Client: The target is ribosome-binding factor A from Pelobacter propionicus: MSKRSEKLAETIHETISSILSRGLNDPRIGFVTLTAVDVVEDLSIARIYFTAIGDRDARKNSEAGLNSAKGYLRRELGKVLTIRHIPELIFKYDESQEYGNRIDSILREIATEHDRDDSEHS

The starting nanobody is: QVQLVESGGGLVQPGGSLRLSCAASGFTSDTDIILDMGWFRQAPGQGLEAVAAINWNGNRTYYADSVKGRFTISRDNSKNTLYLQMNSLRAEDTAVYYCAALILPRGSGGRAKYYWGQGTLVTVSS

Computed backbone of the complex, before any changes:
């Protein structure tokens, strides 16, 4: 991944997070949080990964709402970015952040270990 | 190193109140962005449940149906601290409560990371 695509991904992540914080007028979109942005090497596509609180229906509704808003979000990006062609936005649920038994086990182990130190990932 | 430290848990009678705090430290405030923050809980033998969440400027919130009208989430960005006011507590609210924050570090290539606290125990018992 090039430094140019990585810098663009970072700017998109920050900018879209800011726009979403103001809210969108789409009731399908619940509480969503952007976790990552991946921009392809030719800068034509930005894949925007998100998590959503709730069940799988809440996830699907948020994904549909975000993708229906991508034209608006792309226009807002154009106001911030100085590049000639704004990438197409594709919103995808971040499967790596889903809560489950594996995640619960990791958190339980972290909580048990913390009575002796305050460490985090390093 | 980024640290989240919860406080304010304890033993309380049903109908009582507690205020949880979560202080975030160890990040570069000029370049790192604390995005969304939230409270999650885990009762004995249960999975992790999202209790409440709040976006970075505080104008959007989420509450689990089981806590609506009783719990209030807030954040103070000048202190990098997240709060949970818990009123009208019930036995079913007994759990370890975890603070979580999503932080976007400068130079990350657009990839944010979740940070979790150690948890604070809330016991609601007569």
């Amino acid at each position: 991944m090039s430094k140019r695509s990585e810098k663009l991904a970072e700017t998109i992540h920050e900018t879209i997070s800011s726009i979403l914080s103001r809210g969108l007028n789409d009731p399908r979109i619940g509480f969503v949080t952007l976790t990552a942005v991946d921009v392809v090497e030719d800068l034509s596509i930005a894949r925007i990964y998100f998590t959503a609180i709730g069940d799988r229906d809440a996830r699907k509704n948020s994904e549909a709402g975000l993708n229906s808003a991508k034209g608006y979000l792309r226009r807002e990006l154009g106001k911030v970015l100085t590049i000639r062609h704004i990438p197409e936005l594709i919103f995808k649920y971040d499967e790596s952040q889903e809560y489950g038994n594996r995640i619960d086990s990791i958190l339980r182990e972290i909580a048990t270990e913390h009575d002796r130190d305050d460490s985090e990932h390093s | 190193q980024v640290q989240l430290v919860e406080s304010g848990g304890g033993l309380v009678q049903p109908g009582g109140s507690l205020r949880l705090s979560c202080a975030a430290s160890g990040f570069t405030s000029d370049t790192d962005i604390i995005l969304d923050m939230g409270w999650f809980r885990q009762a004995p033998g249960q999975g992790l449940e999202a209790v409440a969440a709040i976006n970075w400027n505080g104008n959007r919130t989420y509450y689990a149906d089981s806590v609506k009208g009783r719990f209030t989430i807030s954040r103070d960005n000048s202190k990098n601290t997240l709060y949970l006011q818990m009123n009208s507590l019930r036995a079913e609210d007994t759990a370890v409560y975890y603070c979580a924050a999503l932080i976007l570090p400068r130079g990350s290539g657009g990839r944010a990371k979740y940070y979790w606290g150690q948890g604070t125990l809330v016991t609601v018992s007569s």

Consultant: All the structures and outcomes here are computed predictions, untested by experiment.

Client: Numbering each chain sequentially, what do R106Y and A112I do in the binder's CDR3?

Consultant: Together they are predicted to be strongly deleterious. Arg106 only grazes target Glu10, while Ala112 forms a backbone hydrogen bond with target Thr35. The candidate has no reliable pose, so neither mutation can be singled out.

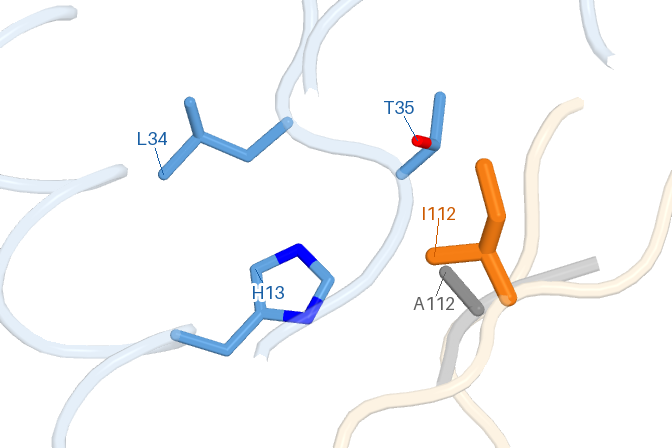
A112I beside target His13, Leu34 and Thr35, with the old side chain gray, the new one orange and target residues blue. In every panel, a dashed line is a polar contact in that particular model; the text goes by what most predictions agree on, which may be fewer bonds.

Client: What about D36F in CDR1?

Consultant: That is predicted to be beneficial, and the candidate becomes the template for further mutations. Asp36 lies against target Phe31 and Thr33, hydrogen bonding to the latter. Phenylalanine loses that bond but touches both residues, and probably suits this largely nonpolar patch better than a charge does.

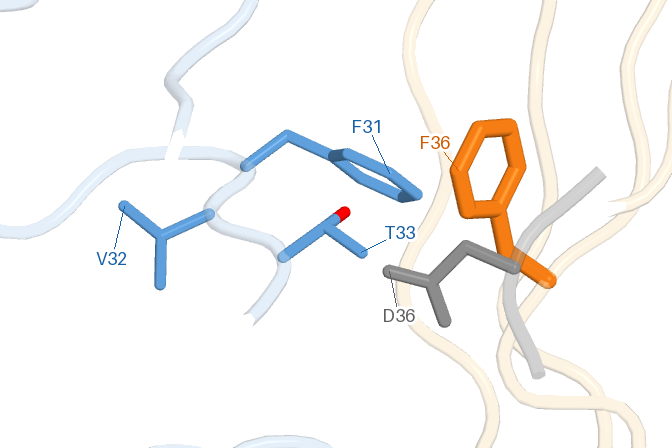
D36F with target Phe31, Val32 and Thr33.

Client: And L102K in CDR3?

Consultant: On this template it is predicted to be strongly deleterious. Leu102 rests against target Thr33, and with lysine the binder cannot be placed confidently. Burying a charge may be too costly in this setting.

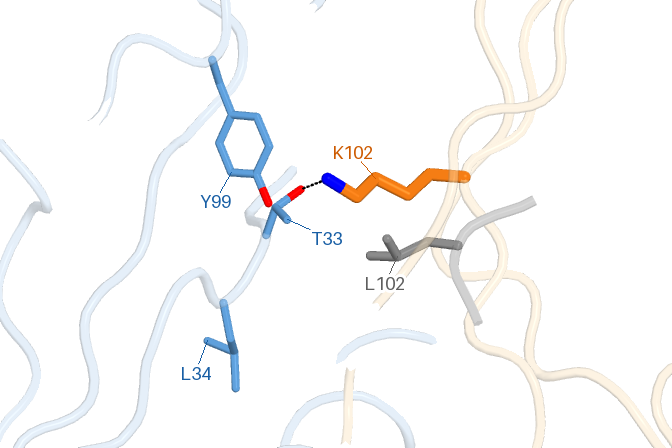
L102K near target Thr33, Leu34 and Tyr99.

Client: How does T61I in CDR2 fare?

Consultant: It is predicted to be neutral, so the template stays. Either side chain only brushes target Phe31, though binder Asn55 stops packing against target Ser21.

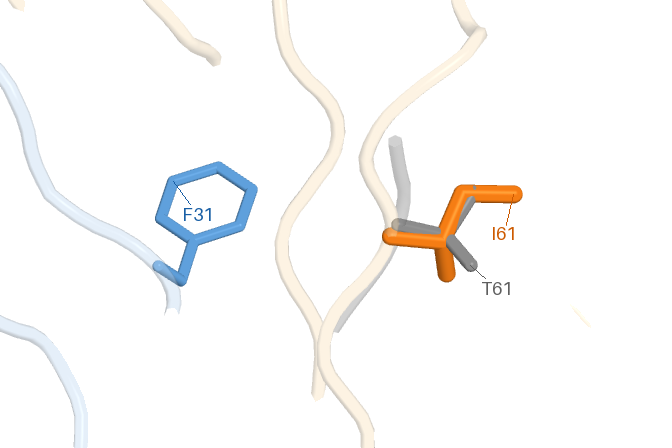
T61I beside target Phe31.

Client: Suppose L35Q and F36Y in CDR1 come with N59Q and R60W in CDR2?

Consultant: The predicted effect is strongly deleterious, with no dependable pose. In the template, Phe36 covers target Phe31 and Thr33, Arg60 hydrogen bonds to the backbone of target Ile29 and Gly30, and the other two make marginal contact. Losing the arginine's bonds or adding polarity to CDR1 could each matter.

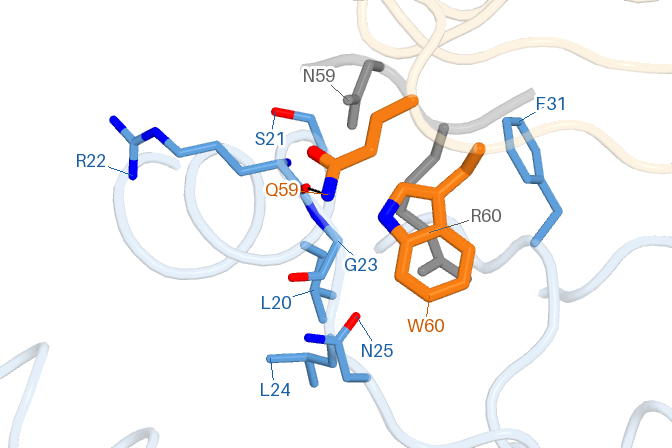
R60W and N59Q near target Ser21, Arg22, Gly23 and Phe31.

Client: What of A53W in CDR2 with G107Y, G110K and A112K in CDR3?

Consultant: This set is also predicted to be strongly deleterious. Ala53 touches target Phe31, while the CDR3 residues bond through their backbones to target Glu10, His13, Val37 and Thr35. Larger side chains may crowd these close approaches, but no trustworthy pose shows how.

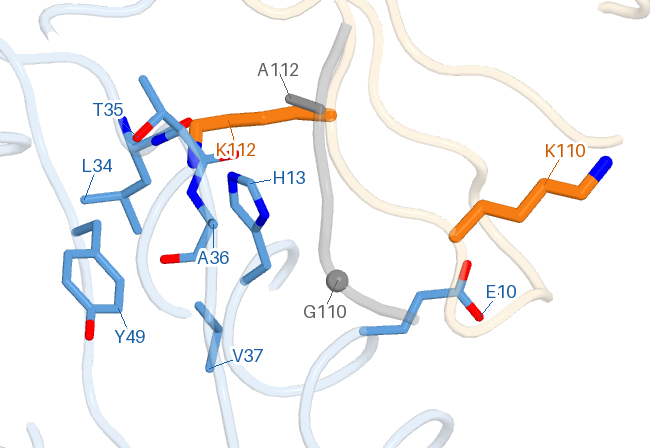
A112K and G110K overlaid on the template's pose, near target His13, Thr35 and Val37.

Client: And D32Y and F36A in CDR1, plus N57S and N59R in CDR2?

Consultant: They are predicted to be neutral overall and are not kept. Position 32 makes no lasting contact either way, and Ala36 retains target Phe31 but loses Thr33. Ser57 gains a hydrogen bond to target Ser21, while Arg59 meets a like charge in target Arg22. Gains and losses may cancel.

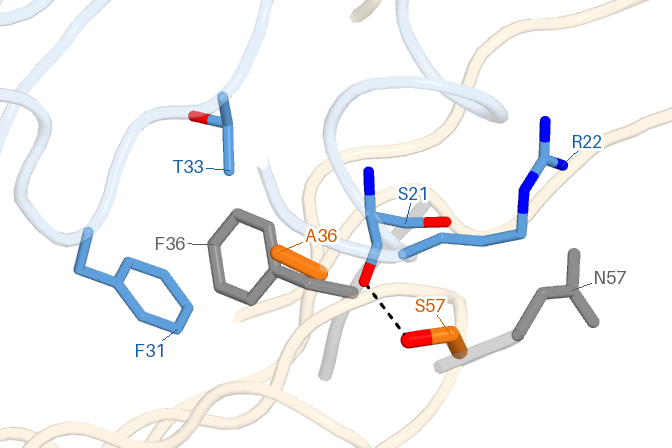
F36A and N57S with target Ser21, Arg22, Phe31 and Thr33.

Client: What if N57S is paired with L102K?

Consultant: The pair is predicted to be strongly deleterious. Asn57 hardly reaches target Ser21, so replacing Leu102 against target Thr33 seems the likelier cause. As with L102K alone, no clear pose emerges.

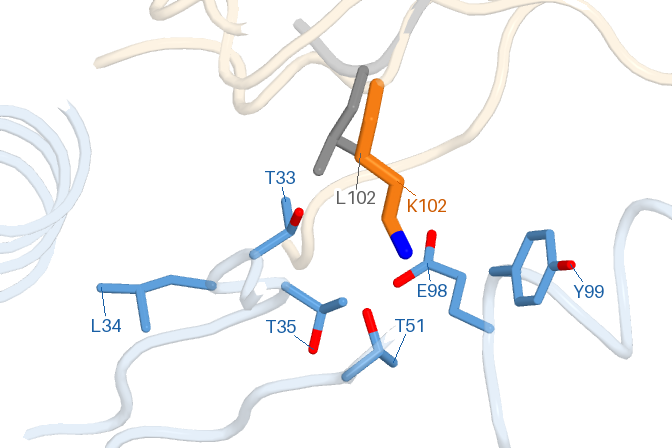
L102K overlaid on the template's pose, near target Thr33, Thr35 and Thr51.

Client: How about A53F, N55T and R60M in CDR2, with L104R in CDR3?

Consultant: That candidate is predicted to be deleterious. The new CDR2 side chains gather on target Phe31, but hydrogen bonds to the backbone of target Ser21, Ile29 and Gly30 disappear. Arg104 keeps the leucine's contact with target His13 and loses Glu14. The added nonpolar packing apparently cannot repay these losses.

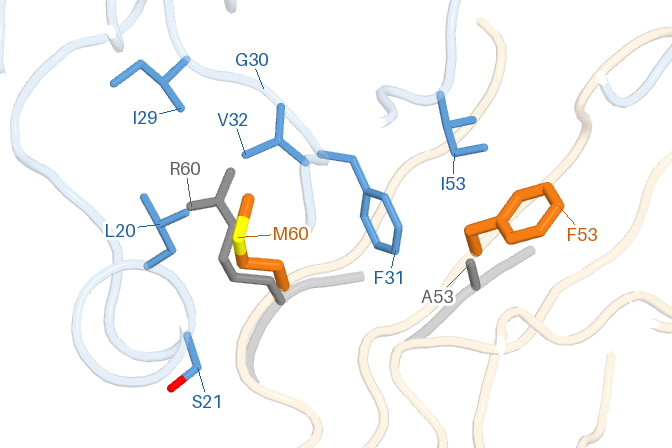
R60M and A53F with target Ile29, Gly30, Phe31 and Ile53.

Client: What happens with N55S and N59G in CDR2, plus L102K and P105V in CDR3?

Consultant: These are predicted to be beneficial, and all four enter the template. Where leucine simply leaned on target Thr33, Lys102 hydrogen bonds to the backbone of target Thr33 and Leu34 and to the side chains of Thr33 and Thr51. Ser55 keeps the bond to target Ser21 and adds contact with Phe31, while positions 59 and 105 remain peripheral. Given lysine's earlier results, its companions perhaps let it reach oxygens that satisfy its charge, though the contacts do not reveal how.

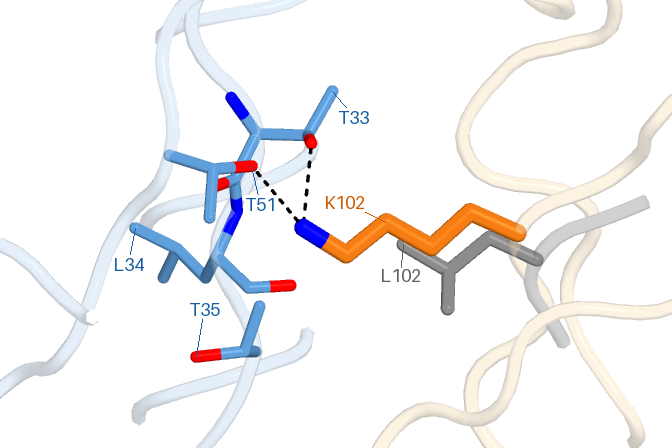
L102K among target Thr33, Leu34, Thr35 and Thr51.

Client: And N57S alone?

Consultant: It is predicted to be beneficial and is carried forward. Asparagine only skims target Ser21, whereas serine hydrogen bonds to it, as does the backbone of binder Gly58. The shorter side chain probably lets the loop settle closer.

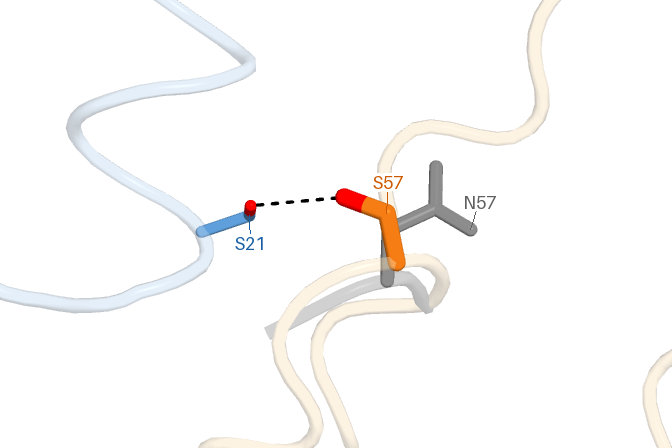
N57S beside target Ser21.

Client: What do W56G and T61I do in CDR2?

Consultant: Their predicted effect is beneficial, so both join the template. Trp56 has no stable target contact by now, and Gly56 and Ile61 make only glancing ones. Elsewhere, binder Leu35 reaches target Thr33, binder Phe36 reaches target Ile53, and target Ser21 trades its bond with binder Gly58 for another with Ser55. Since T61I alone is neutral on an earlier template, removing the bulky tryptophan plausibly helps the binder seat.

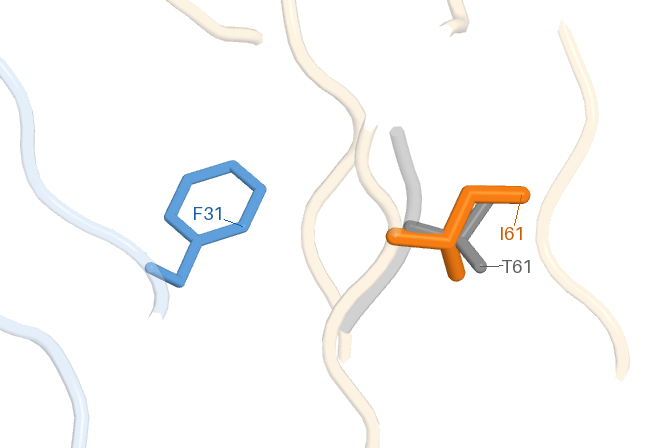
T61I next to target Phe31.

Client: What about A112K by itself in CDR3?

Consultant: It is predicted to be strongly deleterious, leaving no credible pose. Ala112 nestles against target Thr35, backbone bonded to backbone, so there is probably little room for more. That fits the earlier candidates with isoleucine or lysine here.

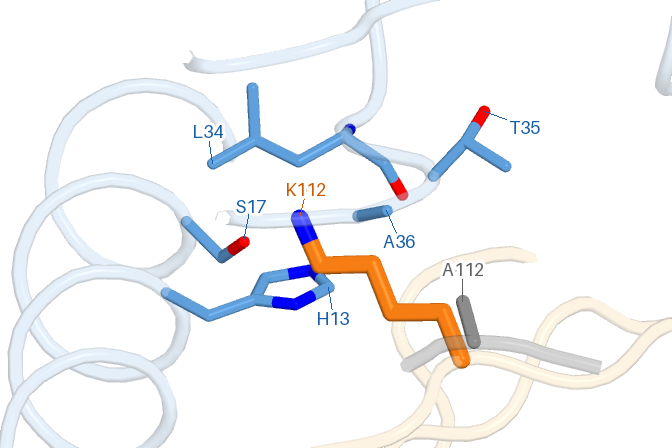
A112K overlaid on the template's pose, near target His13, Leu34 and Thr35.

Client: And G110H in the same loop?

Consultant: This mutation is predicted to be deleterious. Histidine touches target Ala9 and keeps the backbone bond to target His13, but loses glycine's pairing with target Val37. Binder Ser108 and Gly109 also release target Glu10, suggesting a distorted loop.

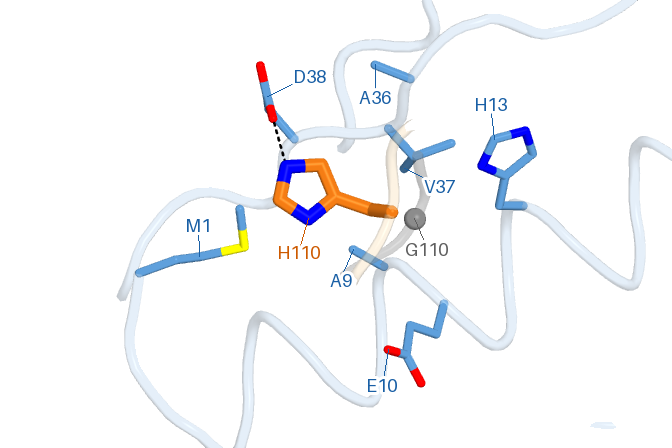
G110H with target Ala9, Glu10, His13 and Val37.

Client: How do S57I in CDR2 and L104N in CDR3 fare?

Consultant: They are predicted to be strongly deleterious, and the pose becomes uncertain. Isoleucine lacks the hydroxyl that Ser57 offers target Ser21, and asparagine is a polar substitute for Leu104 against target His13 and Glu14. Either change could be responsible.

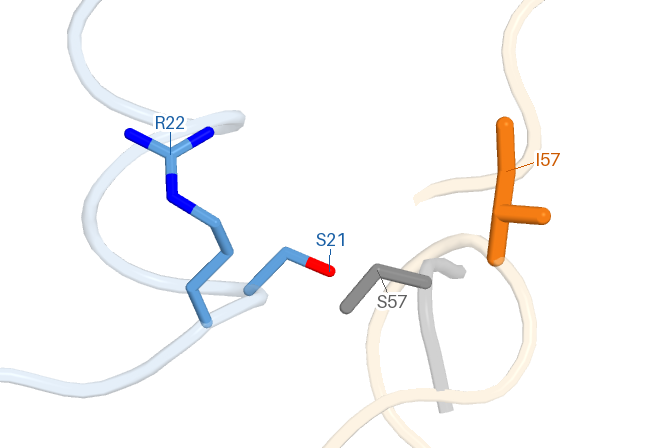
S57I overlaid on the template's pose, beside target Ser21 and Arg22.

Client: What does G109Y do in CDR3?

Consultant: Tyrosine there is predicted to be deleterious. It reaches target Glu6, but the backbone bonds from binder positions 108 and 109 to target Glu10 vanish. Glycine may allow the turn that points those backbone groups at the glutamate.

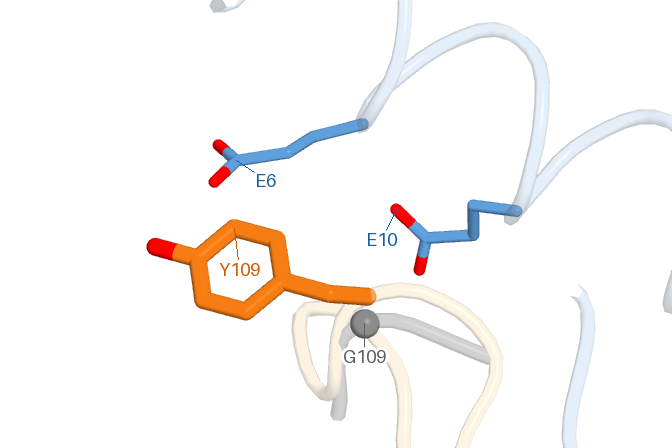
G109Y with target Glu6 and Glu10.

Client: Which design comes out best overall?

Consultant: The template carrying D36F, N55S, W56G, N57S, N59G, T61I, L102K and P105V, which together are predicted to be strongly beneficial relative to the start, with a confidently modelled interface: QVQLVESGGGLVQPGGSLRLSCAASGFTSDTDIILFMGWFRQAPGQGLEAVAAISGSGGRIYYADSVKGRFTISRDNSKNTLYLQMNSLRAEDTAVYYCAAKILVRGSGGRAKYYWGQGTLVTVSS

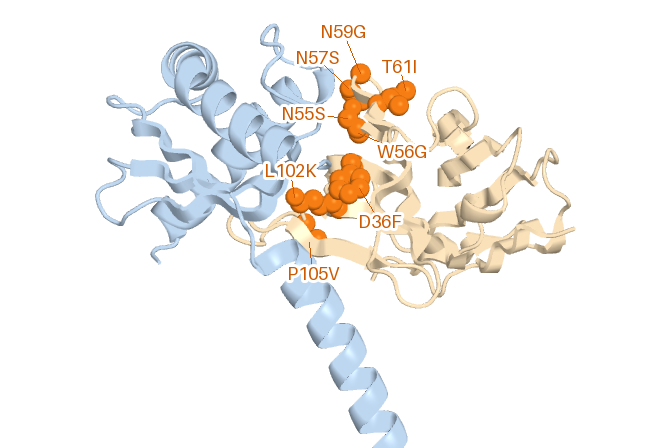
The whole final complex, with the target pale blue, the binder pale orange and side chains that differ from the start as orange spheres.

Client: So what does this target want from a binder?

Consultant: The predictions favor nonpolar and aromatic cover for target Phe31 and Ile53, supplied by binder Phe36 and Tyr62. In CDR2, they favor small hydroxyl side chains at 55 and 57 for target Ser21, and arginine at 60 to reach the backbone of target Gly30.

In CDR3, they favor leucine at 104 against target His13 and Glu14, and small residues at 107 to 110 and 112, whose backbones bond to target Glu10, His13, Thr35 and Val37. Binder Arg106 and Arg111 complement the acidic target residues Glu10, Glu14 and Asp38. Lysine at 102 suits the polar site around target Thr33 and Thr51, but is favored only in the company of N55S, N59G and P105V.

They argue against bulk at binder positions 109, 110 and 112, and against trading backbone hydrogen bonds for extra packing.